The binder covers a mostly helical surface of a MazG-like family protein from Actinomycetes, where a strip of nonpolar and small residues runs beside several glutamates and ends in a loop bearing arginine and lysine.

Target sequence: MSTAPNVHMLDIAAIAELAGFLNRHNGREVGEMSMQMLKLAEEYGEAVSAWIGYTGQNPRKGVTHSLDDVLDELADVAIAAMVGIQRLGADPATVIGAKIAQMQGRYDRVEATR

The starting design is a 69-residue minibinder: SAFDELEEQARELLRALKRLVRNYKDRVAALGGGASAAQKDNLRRQQERLARIKKRYADAFDVDVDDDD

Folding the sequences together gives this model.
């Protein structure tokens, strides 16, 4: 049995536990759901900042971020989105899974018309 | 340019977030003395998070985000 604690896989049950903690301690009224949207937007802004810094797109600042910085912020965006889905009462694996299947069907139709 | 397009998308997002926080501010104000301590605290936390988002946007694009949008 492997005990490699520095290798972690996506744990949907951990997302549900985090969302449950937040709902129990902060509640679920509309202001809390609005805060969840702001958290997602904050993580998106961090991802944008990291991308601009990684690609050097701000000519005054140049390259200021690594690819790891970008990946970290994208992971935070994904986590915030999954926590939000769970706090709103849905299972993120189910919701995201349905969307993936929908996208695959669209791509299959595009390939079939070639 | 791709940088200019990304900045415009960020400004549109920021505008939507300002409206979101303003909507909750107006709901709390409409309750007046009926607003709970938790609701007032939530509004304060929303305003603080929006301020952090504005600063990140300003820093990322080297712009002033206290405009009138």
């Amino acid at each position: 049995m492997s005990t490699a604690p520095n290798v972690h896989m996506l744990d949907i049950a951990a997302i549900a536990e985090l969302a449950g903690f937040l709902n129990r301690h902060n509640g679920r009224e509309v202001g809390e759901m609005s805060m969840q949207m702001l958290k997602l937007a904050e993580e998106y802004g961090e991802a944008v900042s990291a991308w601009i810094g990684y690609t050097g797109q701000n000519p005054r600042k140049g390259v200021t971020h690594s690819l790891d910085d970008v990946l970290d912020e994208l992971a935070d965006v994904a986590i915030a989105a999954m926590v939000g889905i769970q706090r709103l009462g849905a299972d993120p694996a189910t919701v995201i899974g349905a969307k993936i299947a929908q996208m695959q069907g669209r791509y299959d139709r595009v390939e079939a018309t070639r | 340019s791709a940088f200019d397009e990304l900045e415009e998308q960020a400004r549109e997002l920021l505008r939507a977030l300002k409206r979101l926080v303003r909507n909750y501010k107006d709901r709390v104000a409409a309750l007046g003395g009926g607003a709970s301590a938790a609701q007032k605290d939530n509004l304060r936390r929303q305003q603080e998070r929006l301020a952090r988002i504005k600063k990140r946007y300003a820093d990322a694009f080297d712009v002033d985000v206290d405009d009138d949008d």

Its first helix lays mainly nonpolar side chains along the target, from I52 to V30. Its second follows the same strip back and sets arginines against target E32, E42 and E46. All structures and binding outcomes here come from computational prediction, not measurement. Each trial changes the best design so far.

The first trial pairs F3M with R49M, and predicted binding is enhanced. In the first helix, M3 keeps the phenylalanine's contact with target I52 but lets go of Q57. In the second, M49 gives up a salt bridge to target E42, yet packs against M35, L38, K39 and E42 without placing a positive charge beside K39. That relief may help, though neither change is tested alone. Both are carried forward.

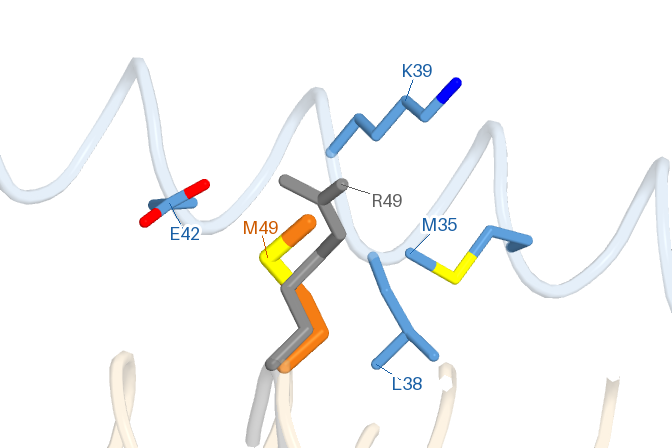
R49M beside target M35, L38, K39 and E42, with the old side chain gray, the new one orange and the target's residues blue. These views use one predicted model apiece and draw its polar contacts as dashes; only those that persist from model to model count as bonds in the text.

With R27W in place, predicted binding falls. The arginine in the first helix rests on target V30, whereas the tryptophan only grazes E29 and V30. The rigid ring seems to fit this edge less well than a flexible chain, and R27 stays.

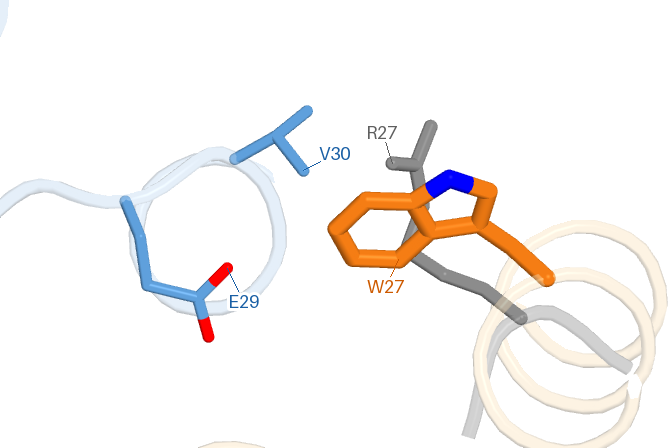
R27W near target E29 and V30.

Against the target, the L6F variant is predicted to perform on par with the best design so far. The leucine only brushes target Y44 at this stage, and the phenylalanine reaches V48. The added contact brings no clear benefit, so it is not adopted.

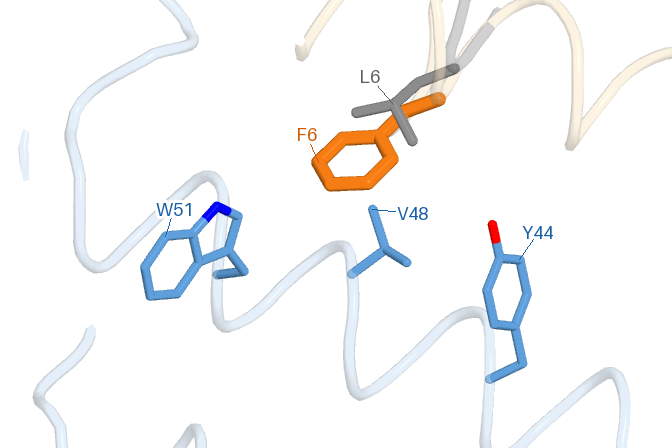
L6F near target Y44, V48 and W51.

R56I enhances predicted binding. The isoleucine in the second helix loses the salt bridge to target E46 but still packs on G45 and E46, while binder L6 and F61 regain contact with the target's V48 and I52. A compact nonpolar group may suit the backbone exposed at a glycine. The change is kept.

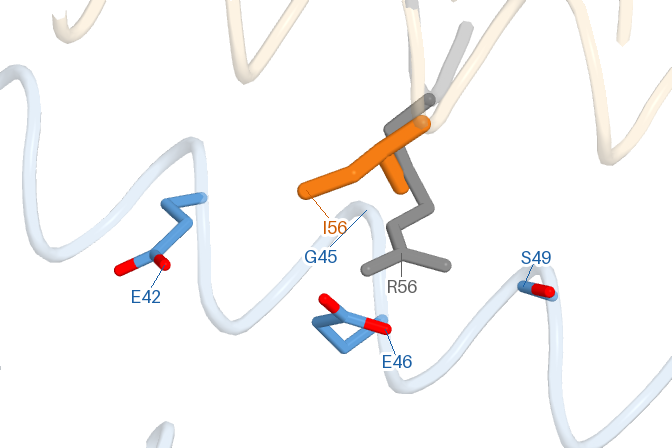
R56I with target E42, G45, E46 and S49.

With Q46W, predicted binding falls sharply. The binder's glutamine hydrogen-bonds to the backbone of target G31 and lies against M35 and L38. The tryptophan variant has no reliable modelled placement, so crowding and loss of that bond are only plausible explanations. Q46 remains.

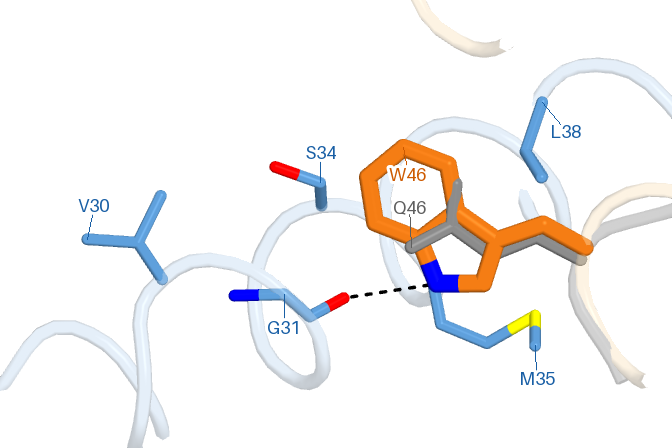
Q46W among target V30, G31, S34, M35 and L38.

The variant combining I53G and D62N is predicted to perform far worse than the best design so far. Glycine removes the second helix's side chain that sits on target L38 and E42, and may also loosen the helix. In the binder's tail, N62 trades a salt bridge with target R60 for faint contact with N58 and K61. This trial cannot separate the effects, and both changes are dropped.

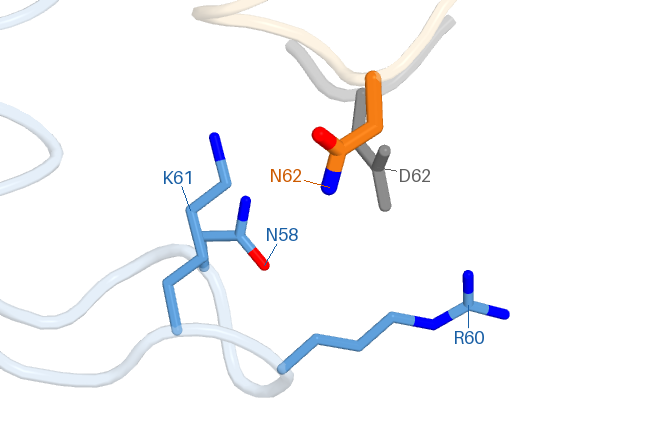
D62N near target N58, R60 and K61.

Together, L20V and F61K greatly diminish predicted binding. The leucine in the first helix reaches target S34 and L38, but the shorter valine hardly meets S34. At the end of the second helix, lysine makes no lasting contact where phenylalanine covers target V48 and I52. Either loss of packing could be responsible, and neither change is kept.

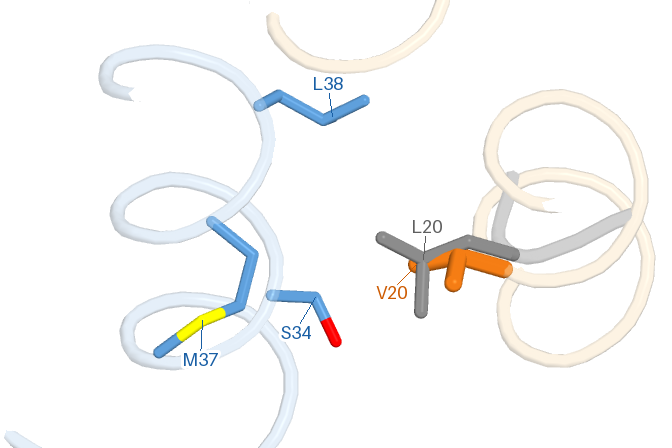
L20V beside target S34, M37 and L38.

With R45Y and R52I in the second helix, predicted binding drops steeply. Y45 still lies on target M35 but cannot form the salt bridge to E32. I52 of the binder loses the arginine's bridges to target E42 and E46 and scarcely reaches E42. Charge pairing probably matters at one or both positions, and the arginines stay.

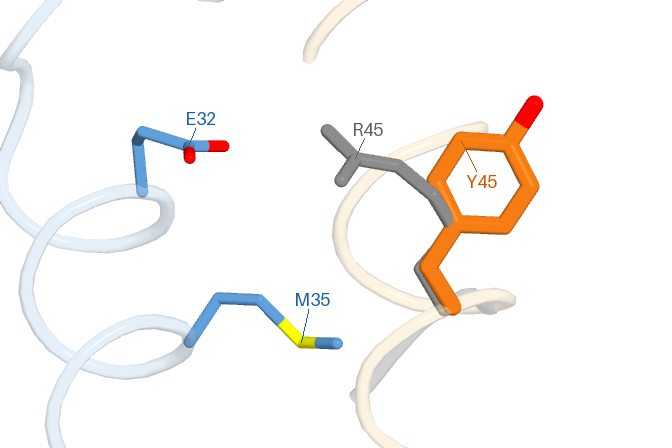
R45Y next to target E32 and M35.

The N42T variant is predicted to outperform the best design so far. Early in the second helix, threonine keeps the hydrogen bond to target E32 and packs on both G31 and E32, though the asparagine's bond to the G31 backbone goes. A short, branched side chain with a hydroxyl may simply fit more snugly. T42 is carried forward.

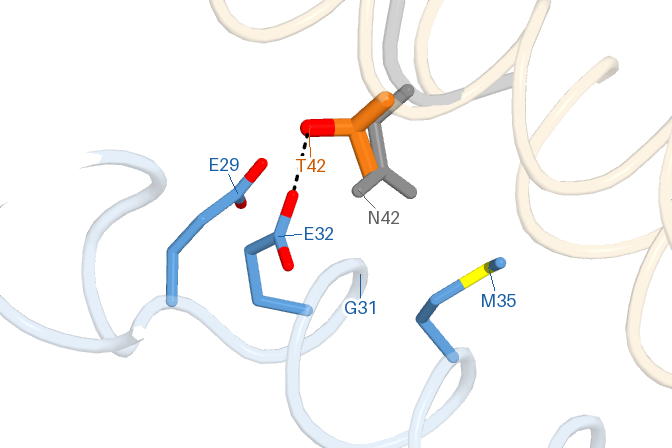
N42T with target E29, G31, E32 and M35.

D26N leaves predicted binding about the same. Neither side chain at this first-helix position holds a contact with the target, which is consistent with the charge mattering little. The aspartate is retained.

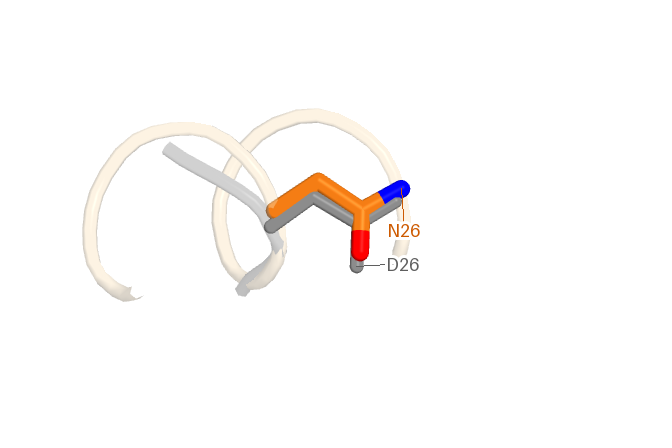
D26N, with no target residue close enough to be drawn.

With L6I in place, predicted binding stays level. The leucine now packs on target V48, and isoleucine touches it only lightly. Taken with L6F, this suggests a position tolerant of different nonpolar shapes. L6 stays.

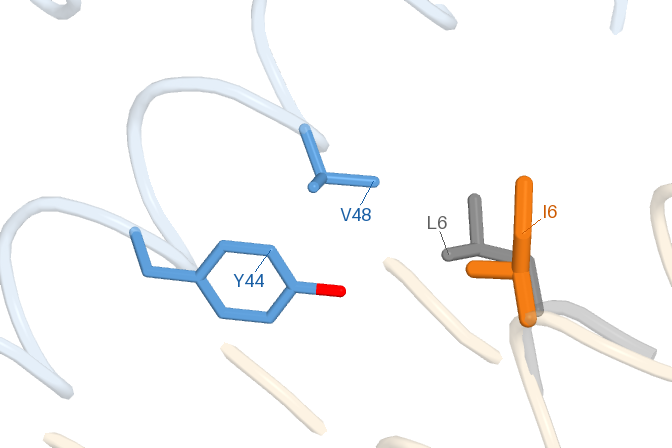
L6I near target Y44 and V48.

The variant carrying T42Y and I53H is predicted to fare far worse than the best design so far. Rings replace the threonine bonded to target E32 and the isoleucine resting on L38 and E42. The complex cannot be modelled with confidence, so no new contacts can be read. Either ring may be too bulky, and both are discarded.

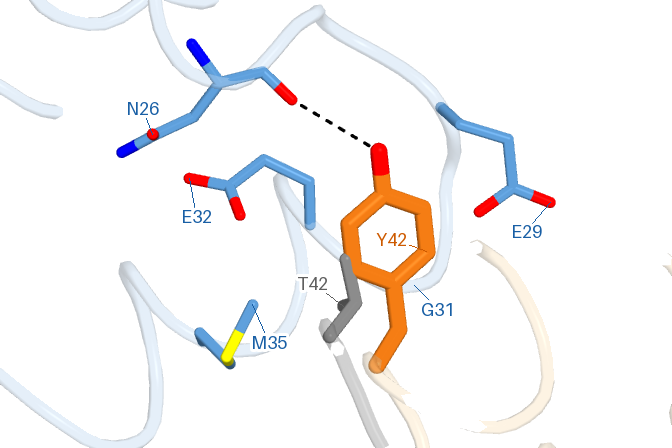
T42Y among target N26, E29, G31, E32 and M35.

T42D diminishes predicted binding. Aspartate still packs on target G31 and E32 and hydrogen-bonds to the E32 backbone, but it brings a negative charge close to that glutamate. Repulsion is the likely cost, and the neutral threonine remains.

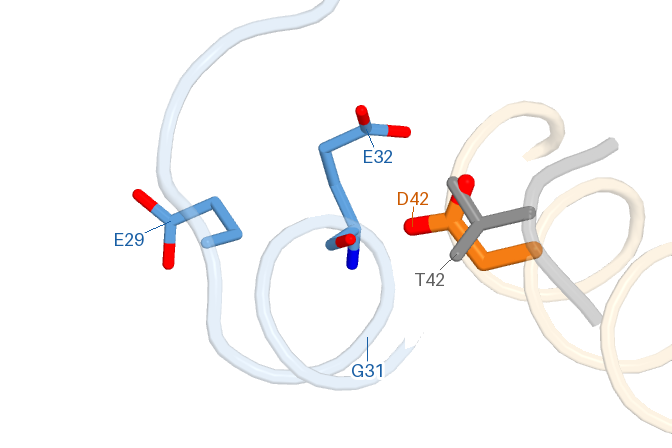
T42D beside target E29, G31 and E32.

With M49Y and R52F together, predicted binding falls a long way. Y49 meets the same target residues as the methionine and adds a hydrogen bond to E42, while F52 packs on E42 without the salt bridge. Both poorly performing pairs that remove binder R52 point toward that bridge, although neither isolates it. These changes are set aside.

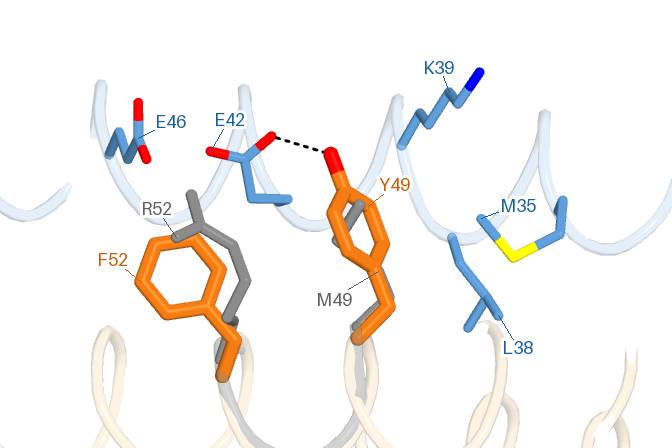
M49Y and R52F with target M35, L38, K39, E42 and E46.

The variant with L17M and D62N is predicted to match the best design so far. Methionine in the first helix covers target L38 and A41 just as leucine does, and N62 loses the salt bridge to target R60. Unless the methionine compensates, that bridge is dispensable, which makes I53G the likelier cause of the earlier drop with D62N. Neither change is taken up.

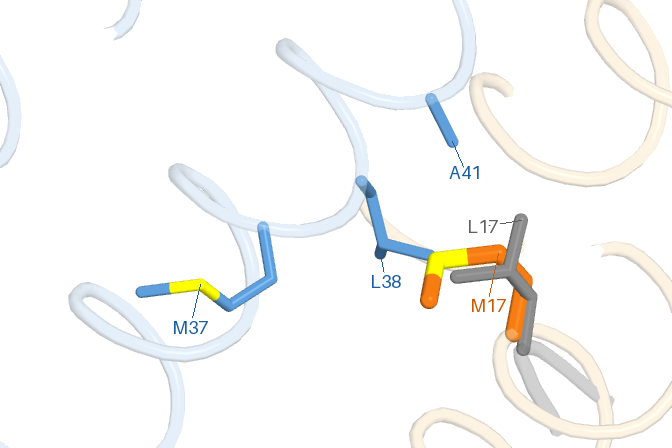
L17M against target M37, L38 and A41.

Y57F with V65M enhances predicted binding. In the second helix, F57 gives up the tyrosine's hydrogen bond to the backbone of target A41 and packs on Y44 as well as G45. Position 65 in the tail has no stable target contact with either side chain. The ring's new packing is the more visible explanation, but the changes are not tested apart. Both are carried forward.

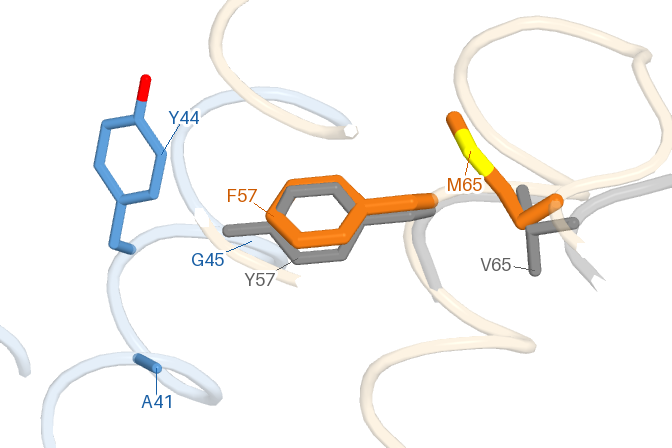
Y57F and V65M, with target A41, Y44 and G45.

With I53L in place, predicted binding falls. Isoleucine spans target L38, A41 and E42, whereas leucine packs only on A41, and binder L17 loses its own contact there. The two side chains are the same size, so the branching pattern appears to matter. I53 stays.

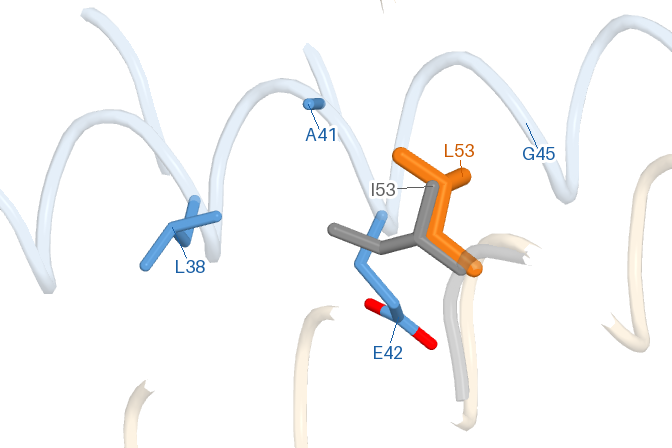
I53L with target L38, A41, E42 and G45.

The I53Y variant is predicted to perform far worse than the best design so far. Tyrosine also keeps only the contact with target A41, giving up L38 and E42. Its larger ring apparently cannot settle where isoleucine does, and the change is dropped.

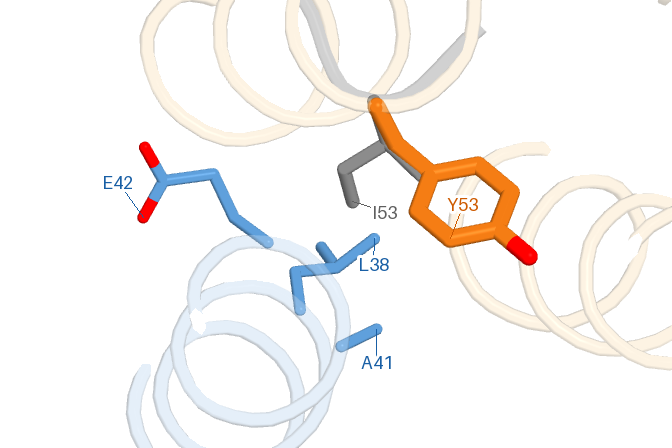
I53Y beside target L38, A41 and E42.

The best design overall carries F3M, N42T, R49M, R56I, Y57F and V65M. It is predicted to bind far better than the start, and its interface is modelled with confidence.

Final sequence: SAMDELEEQARELLRALKRLVRNYKDRVAALGGGASAAQKDTLRRQQEMLARIKKIFADAFDVDMDDDD

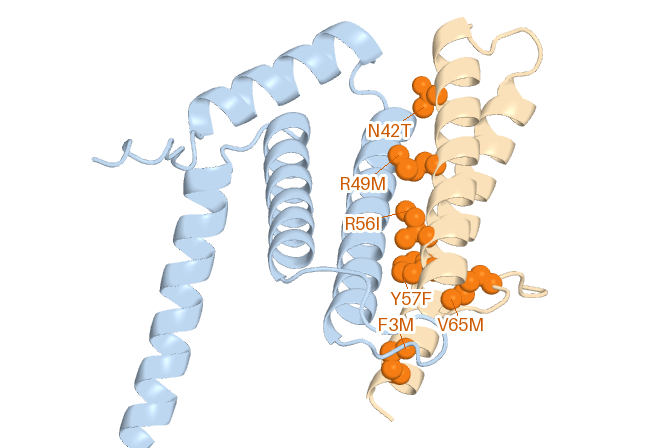
The final complex, with the target pale blue, the binder pale orange and the side chains that differ from the start as orange spheres.

The predictions favor a binder that covers this target's nonpolar strip with closely fitting side chains. Isoleucine at binder position 53, over target L38, A41 and E42, is the clearest preference, since every variant replacing it does worse. Isoleucine also suits position 56, over target G45. Binder M49, F57, L20 and F61 extend the packing, though the evidence for them comes from paired changes. Positions 6 and 26, and probably 17 and 62, allow more freedom.

Along the polar edge, the predictions favor a small, neutral hydrogen-bonding residue at binder position 42, beside target E32, and glutamine at 46 to reach the G31 backbone. Arginines at binder 45 and 52, facing target E32 and E42, are worth keeping, although not every salt bridge is needed. What to avoid is a negative charge next to target E32, large rings at binder positions 27, 46 and 53, and probably shortened or charged side chains where the binder covers target L38, V48 and I52.